Mutations in an antibody Fv designed against an archaeal macroglobulin domain-containing protein

The target is a macroglobulin domain-containing protein from a Thermoplasmata archaeon.

Target sequence (residues cited without a prefix): MSEEKQVWHKGETYGRRITIEDDSENKVDPASLTITIKKPNGETETTLSLSDLEKEETGVYKMKWKIPEDAASGLWTFTVKATLNTGEIGIEEFYLTL

Starting Fv (heavy chain H: and light chain L:, each numbered sequentially): VH: QVQLQQSGPEDVKPGASVKISCKASGYDFTDYAYLINWVKQSPGKGLEWLAHIQVDGYALYNPSLKSRATLTVDKSSSTVYLELRSLTSEDSSVYYCARMFVYGDDKRLDYWGQGTTVTVSS VL: DIVMTQTPSSLPVSLGDQASISCRSSQSLRGLFGKNYLEWYLQKPGQSPKLLIYKASKRFSGVPDRFSGSGSGTDFTLKISRVEAEDLGIYYCFQDLRTPYTFGAGTKLELK

Structure prediction before any mutation:
Amino acid sequence: MSEEKQVWHKGETYGRRITIEDDSENKVDPASLTITIKKPNGETETTLSLSDLEKEETGVYKMKWKIPEDAASGLWTFTVKATLNTGEIGIEEFYLTL
Amino acid sequence: QVQLQQSGPEDVKPGASVKISCKASGYDFTDYAYLINWVKQSPGKGLEWLAHIQVDGYALYNPSLKSRATLTVDKSSSTVYLELRSLTSEDSSVYYCARMFVYGDDKRLDYWGQGTTVTVSS
Amino acid sequence: DIVMTQTPSSLPVSLGDQASISCRSSQSLRGLFGKNYLEWYLQKPGQSPKLLIYKASKRFSGVPDRFSGSGSGTDFTLKISRVEAEDLGIYYCFQDLRTPYTFGAGTKLELK
């Protein structure tokens, strides 16, 4: 099932669960992780690290980000980059429209 | 129903520029979750993704274009333009615009234009 | 760039046959969230491409259930359970995990 588009508003706290899997489909804790939040124009708004996330269980984290009151309207890109304990680098993007 | 209507065929000489239009209808063109992409189809070489653009004009380009392309948006006419500069015979192709849905972790090119043939001849 | 390799390049069939088309990627298309960013398109003669399958296995709206997609990581398959005349054309796989997005070279499904 495709994710249904949701409407988020400036000033709200956007929350998203992030699940990290290795190539064997096991949930794993990464050695390091960043989430780069980019504005519609491609400029970086902020970068979160693993320590900024709330760990729920092995390989499962909750990201919370307060949407700035003055956030630009448009497509926001969240780039998750994780280094696994094998040394492999995993990347995933997800998107939010404001 | 969603429709992307492209401008007609172009016959141009090497070194010239061309500007192709893609007019959207049947959906909210200003919805930020929908990006217009451009795809090149060369005879015998298949499909190559070129670029996409957000409705507010923010674009991302395939490096293979070597800065020879510019995408623009005219919101008032719900139209996206692809300009290709410094054309060579290798640019002779059919160019498609296609709508990409992008939200959360979902992406897909769900509706395509009819294509625009560009012929570069000496 | 992620290279997409389709096999076979041409697939002769009779109507009613099952058809199977392979797509392999040079890098895993499975994201950190466990989802596969692989799509299948059909381009019928004289037409633009049309979306069949996204996220490796999800059928797009209006696509008949004789089309199914499977696979994960680097190996993906499109199957047509009973080929109909309207299914003839060129099938492309496409990755949208990382820019530049890339297509396979295509598989032509044609009558014997």

Every structure and binding effect described here is a computational prediction, not a measurement.

The first design carries H:Y32N + H:A33S in CDR-H1, where H:Y32 rests against S73, G74 and T97, and H:A33 only grazes K5 and T97. Predicted affinity improves over the starting Fv, and this becomes the working design. H:N32 gives up S73 but hydrogen-bonds to the backbone of L98, while H:S33 meets K5 and hydrogen-bonds to T97. Small polar side chains probably suit the exposed polar groups at the target's C-terminal end, although the mutations' separate shares are unknown.

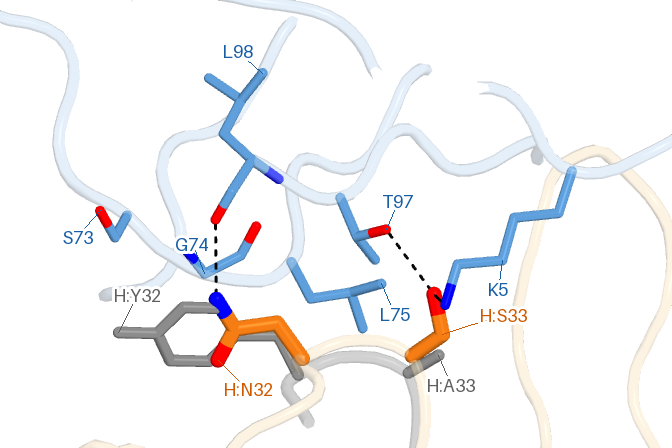
H:Y32N + H:A33S near K5, G74, T97 and L98, with old side chains in gray, new ones in orange and target residues in blue. Only one of the repeated predictions is pictured each time, with dashes for its possible hydrogen bonds; the text counts only contacts that most of the models share.

In H:G104S + L:R30E, the CDR-H3 glycine being replaced forms a backbone hydrogen bond with Y95, and the CDR-L1 arginine makes a salt bridge with E21 and a hydrogen bond to the D22 backbone. The variant is predicted to bind far worse than the working design. H:S104 keeps the Y95 bond and adds one to R16, but L:E30 has no lasting contact. A negative charge facing the acidic E21–E25 loop is a plausible cause, though the serine may also contribute.

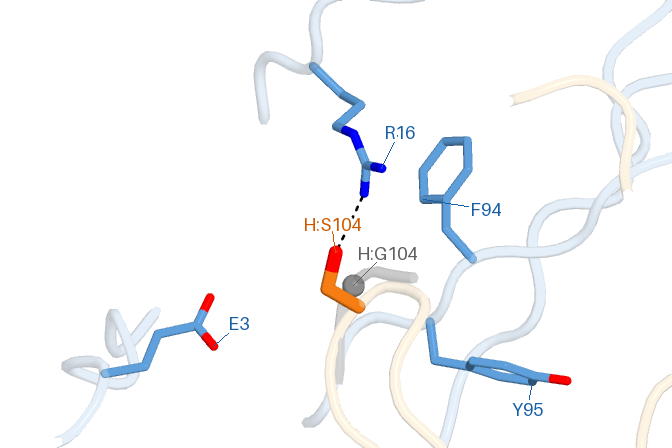
H:G104S beside E3, R16, F94 and Y95.

L:R98V replaces a CDR-L3 arginine that only brushes I91. In the models it looks like a worse binder than the working design. Valine brushes I91 too, while the distant H:Y103 loses touch with E3 and E4. The local contacts do not explain the result.

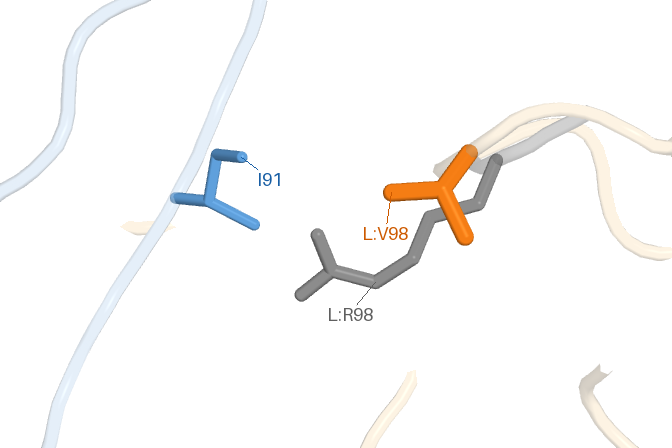
L:R98V near I91.

L:G34K adds a side chain in CDR-L1, where the glycine has marginal contact with E21 and E92. The prediction is that it makes the Fv far less potent at binding than the working design. The lysine lies against E21, but L:R30 loses its bond to D22, and CDR-H3 loses some contact with S2 and E3. Glycine may permit a loop shape that lysine disturbs.

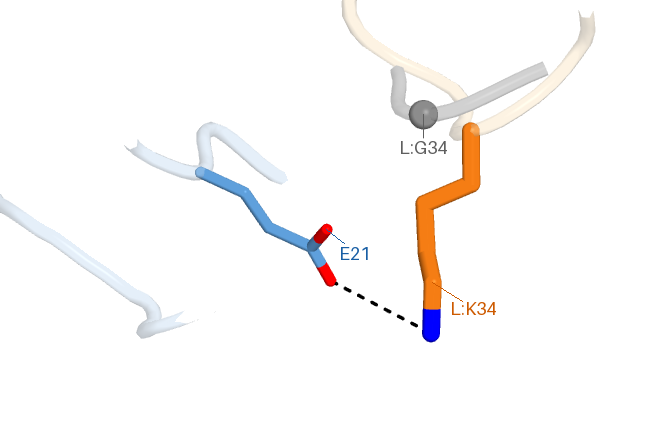
L:G34K beside E21.

L:R30A + L:L32Y changes both the arginine that holds E21 and D22 and a nearby CDR-L1 leucine. L:L32 nestles among I20, V80, A82 and G90, with its backbone hydrogen-bonded to E21 and E92. The computed affinity trails that of the working design by a wide margin. No reliable binding arrangement emerges, so new contacts cannot be assigned. Tyrosine may be too large for the leucine's niche, and alanine cannot form the salt bridge.

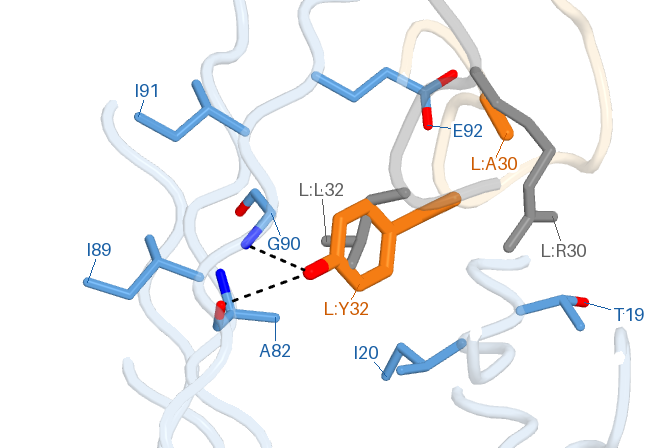
L:R30A + L:L32Y with I20, A82, G90 and E92.

L:R30L + L:L32I puts aliphatic residues at the same two positions, in place of the E21 salt bridge and the leucine in the hydrophobic niche. Computationally, this Fv compares very unfavorably with the working design. L:L30 merely skims D23 and E25. L:I32 retains the backbone bonds and reaches V80, G90 and E92, but not I20 or A82. The lost charge pairing and a poorer fit of the β-branched side chain could both matter.

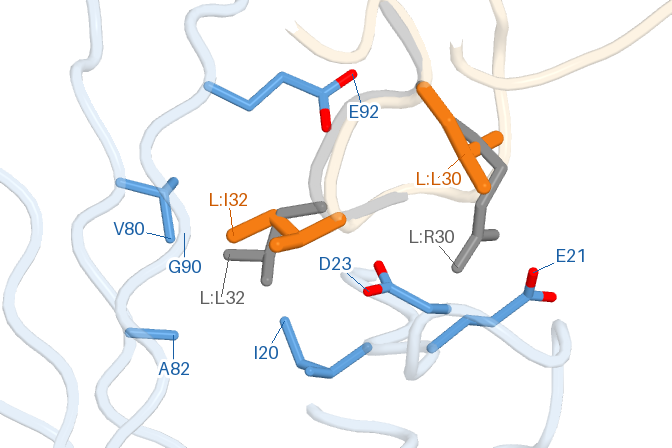
L:R30L + L:L32I with I20, E21, D23, V80 and A82.

H:Y103F + H:G104Q alters CDR-H3, where the tyrosine lies along E3 to Q6 and hydrogen-bonds to W8 and the Q6 backbone, and the glycine pairs with Y95. Predicted affinity is diminished relative to the working design. H:F103 retains only K5, and H:Q104 adds nothing to the existing backbone bond. The tyrosine hydroxyl probably helps position the ring, but the glutamine's effect cannot be separated out.

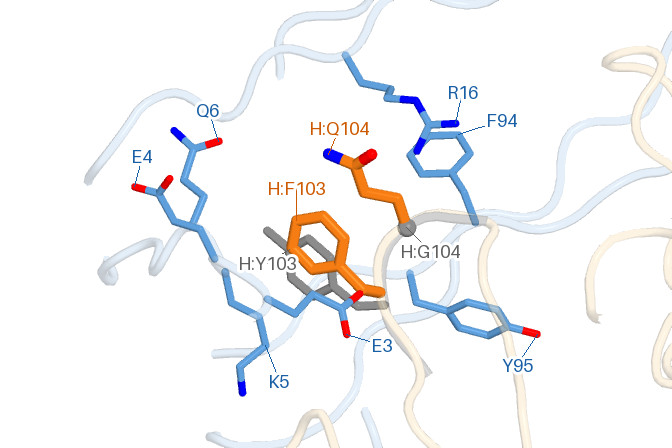
H:Y103F + H:G104Q with E3 to Q6, R16 and Y95.

H:N32T + H:L35F returns to CDR-H1, where the asparagine touches G74 and T97 and bonds to the L98 backbone, and the leucine leans on L75. Against the working design, it is expected to bind far worse. The modelled complex is too uncertain to read. Threonine may not reach L98, or phenylalanine may crowd L75.

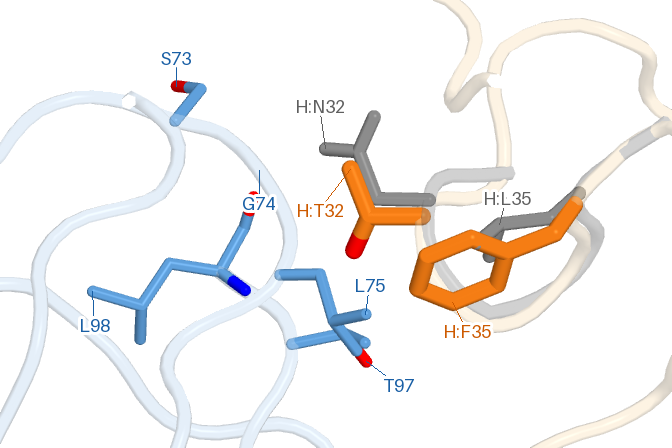
H:N32T + H:L35F laid onto the earlier design's pose, near G74, L75, T97 and L98.

In H:D105S + L:F33Y, the CDR-H3 aspartate forms a salt bridge with R16 but also sits near the like-charged E92. The CDR-L1 phenylalanine covers I18, V80, E92 and F94, and bonds to E92 through its backbone. The modelled variant looks like a weaker binder than the working design. H:S105 hydrogen-bonds to E3, and L:K35 gains a salt bridge with E3, but L:Y33 loses V80. Either the missing R16 bridge or a hydroxyl on a largely hydrophobic patch could be responsible.

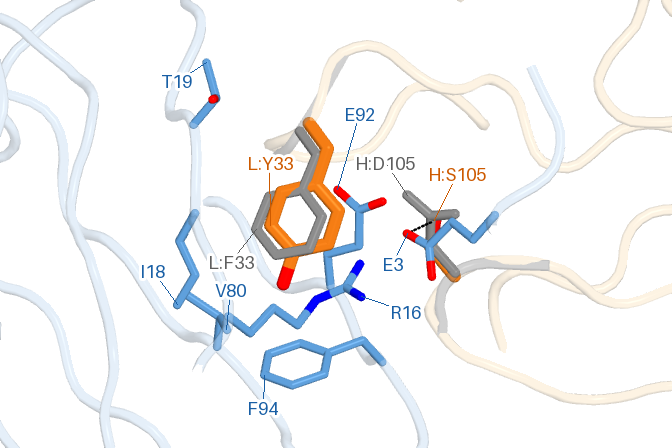
H:D105S + L:F33Y with E3, R16, I18, V80, E92 and F94.

H:D105S + H:D106E again removes the aspartate between R16 and E92, and lengthens its neighbor, which touches and hydrogen-bonds to S2. The predictions suggest more potent binding than the working design, and both mutations are carried forward. H:S105 hydrogen-bonds to R16 and, through its backbone, to E3. H:E106 spans S2 and E3 and bonds to the E3 backbone. Serine plausibly keeps a link to R16 without repelling E92, while glutamate reaches further along the N-terminus. Neither is tested alone, but the result casts suspicion on L:F33Y in the preceding design.

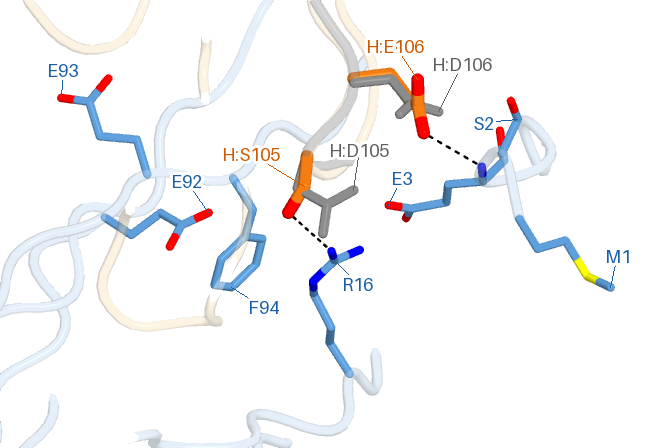
H:D105S + H:D106E with S2, E3, R16 and E92.

H:S33R + H:Y103E introduces charges in place of the serine bonded to K5 and T97 and the tyrosine that contacts E4 to Q6 and W8. The predicted affinity falls far short of the working design's. H:R33 only rests on T97, and H:E103 hardly reaches Q6. The salt bridge from H:D31 to K5 disappears, as do the bonds from H:S105 and H:E106 to E3. Arginine near K5 and glutamate near E3 and E4 may both be repelled, and the aromatic surface is gone.

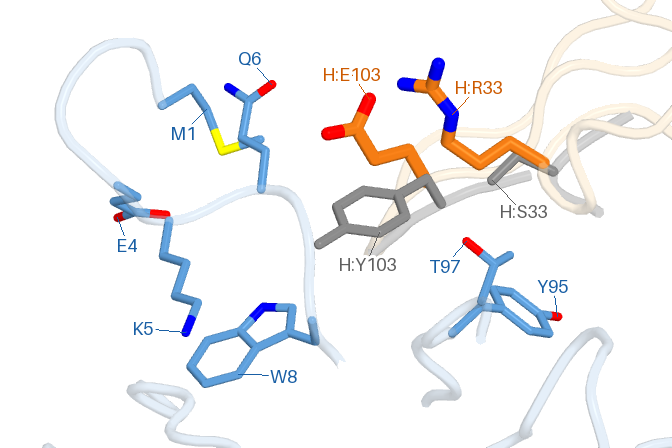
H:S33R + H:Y103E with E4, K5, Q6, W8 and T97.

H:N32T + H:S33D replaces the CDR-H1 pair that hydrogen-bonds to L98, K5 and T97. In the calculations it compares very poorly with the working design. The Fv shifts on the target, and H:T32 is left just grazing T97. H:D33 forms a salt bridge with K5, but H:D31 loses its own, and H:L35 and H:Q54 lose interactions with L75. The new bridge thus seems to replace an existing one at the expense of the surrounding fit.

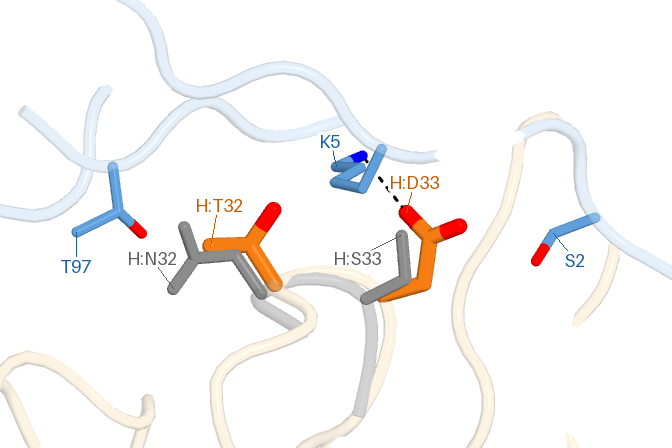
H:N32T + H:S33D near S2, K5 and T97, with the earlier Fv laid onto the new pose.

H:G104F + L:F33I changes the glycine paired with Y95 and the phenylalanine over I18, V80 and F94. Predicted affinity is greatly reduced from that of the working design. The models give no trustworthy placement of the Fv. A ring at H:104 may not fit against the target strand, and isoleucine may cover the hydrophobic patch less well.

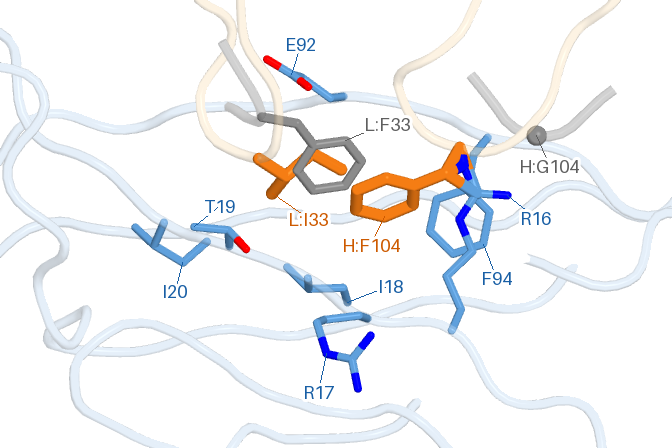
H:G104F + L:F33I with R16, I18, E92 and F94.

L:Y54F removes the hydroxyl from a framework tyrosine that hydrogen-bonds to S2. It is predicted to bind about as well as the working design, which stays unchanged. Phenylalanine keeps only faint contact with S2, suggesting that this bond to the target's N-terminal loop contributes little.

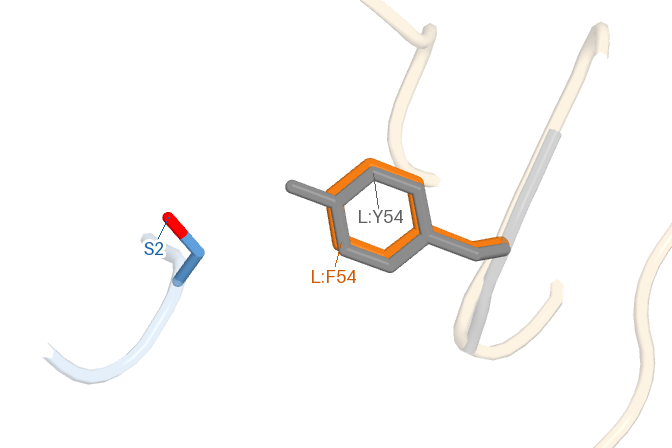
L:Y54F beside S2.

L:P100S replaces a CDR-L3 proline that has no persistent contact with the target. By prediction, the variant looks like a better binder than the working design, and it takes over that role. Serine makes no lasting contact either, so the interface does not explain the gain. An indirect effect on loop shape is possible.

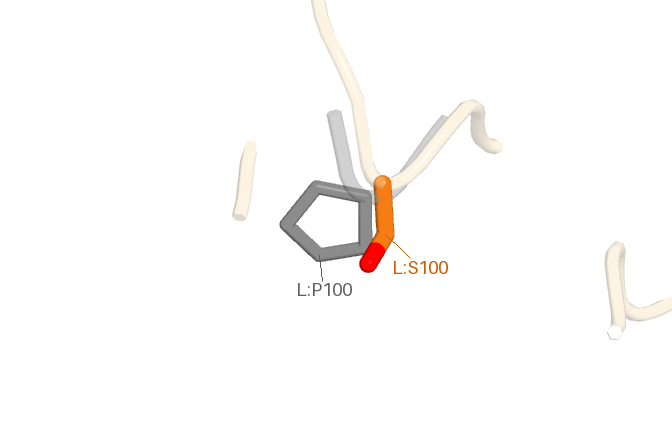
L:P100S, with no target residue close enough to be drawn.

L:G34K + L:R98V combines two mutations already tested singly, at the glycine bordering E21 and E92 and at an arginine that now has no regular target contact. The pair is predicted to leave the Fv much less potent at binding than the working design. L:K34 forms a salt bridge with E21 and L:V98 stays clear of the target, while H:Y103 loses its bond to W8 and H:S105 its bond to R16. The outcome agrees with the single mutations, and the added bridge apparently cannot compensate.

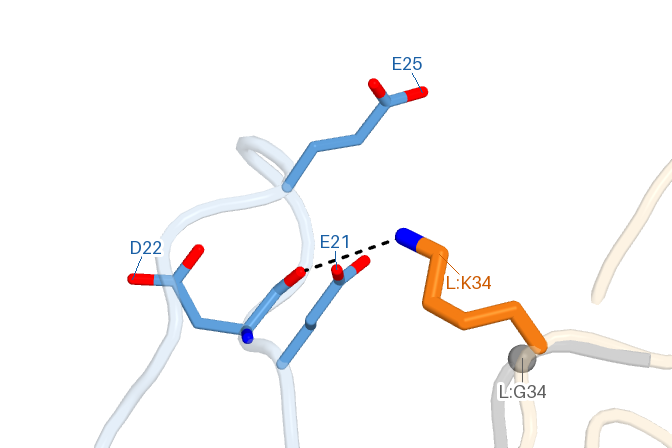
L:G34K with E21, D22 and E25.

H:G104N changes only the glycine whose backbone pairs with Y95. Its computed affinity trails that of the working design. Asparagine preserves the bond and touches R16, but H:S33 packs less closely against K5 and T97, and H:F101 loses K5. Every design with a side chain here fares worse, and this isolated case suggests that the loop needs glycine's small size or backbone freedom.

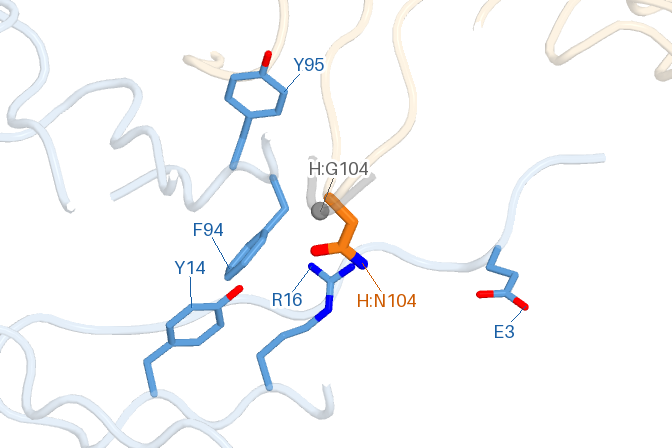
H:G104N with R16, F94 and Y95.

L:Y37K replaces a CDR-L1 tyrosine that lies against E92 and hydrogen-bonds to it. Computationally, it binds much less favorably than the working design. Lysine makes a salt bridge with E92, but the bonds from H:S33 to K5 and from H:Y103 to W8 are lost. The ring probably provides packing that a flexible charged side chain cannot replace.

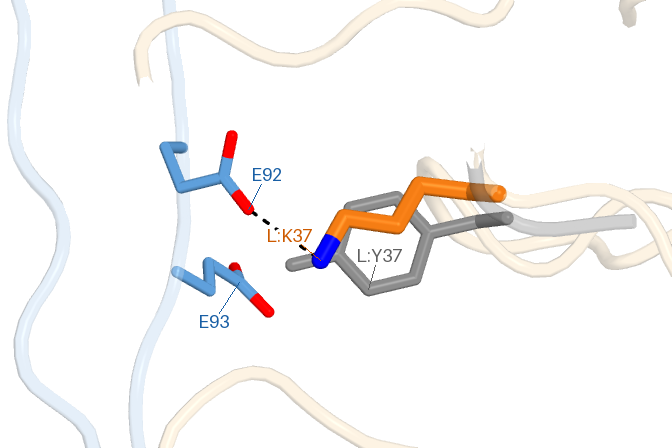
L:Y37K with E92 and E93.

The best design overall carries H:Y32N + H:A33S + H:D105S + H:D106E + L:P100S. It is predicted to bind far better than the starting Fv, and its interface is modelled with confidence.

Final sequence: VH: QVQLQQSGPEDVKPGASVKISCKASGYDFTDNSYLINWVKQSPGKGLEWLAHIQVDGYALYNPSLKSRATLTVDKSSSTVYLELRSLTSEDSSVYYCARMFVYGSEKRLDYWGQGTTVTVSS VL: DIVMTQTPSSLPVSLGDQASISCRSSQSLRGLFGKNYLEWYLQKPGQSPKLLIYKASKRFSGVPDRFSGSGSGTDFTLKISRVEAEDLGIYYCFQDLRTSYTFGAGTKLELK

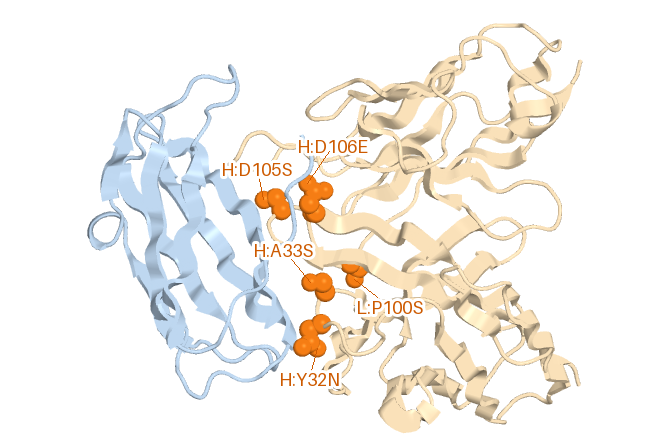
The final complex, with the target in pale blue, the Fv in pale orange and side chains that differ from the start as orange spheres.

Against this target, the predictions favor small polar residues at H:32 and H:33, with asparagine and serine together bonding to L98, T97 and K5. In CDR-H3 they favor tyrosine at H:103 along the N-terminal segment, glycine at H:104 against Y95, and serine and glutamate at H:105 and H:106 near R16 and E3. On the light chain they favor arginine at L:30 facing E21, leucine and phenylalanine at L:32 and L:33 on the hydrophobic patch around I18, I20, V80 and F94, glycine at L:34 and tyrosine at L:37 against E92. H:D31 at K5 and H:L35 at L75 also belong to the modelled interface. Only the preferences at H:104, L:34 and L:37 rest on single mutations, and the others are inferred from pairs or contacts. Arginine at L:98 and serine at L:100 are preferred for reasons the contacts do not reveal, and the L:Y54 hydroxyl appears dispensable.

The predictions argue against replacing either glycine, reshaping the hydrophobic side chains of CDR-L1, or trading a well-fitted residue for a charge. The salt bridges introduced at H:33, L:34 and L:37 all come with lost contacts elsewhere and much weaker predicted binding.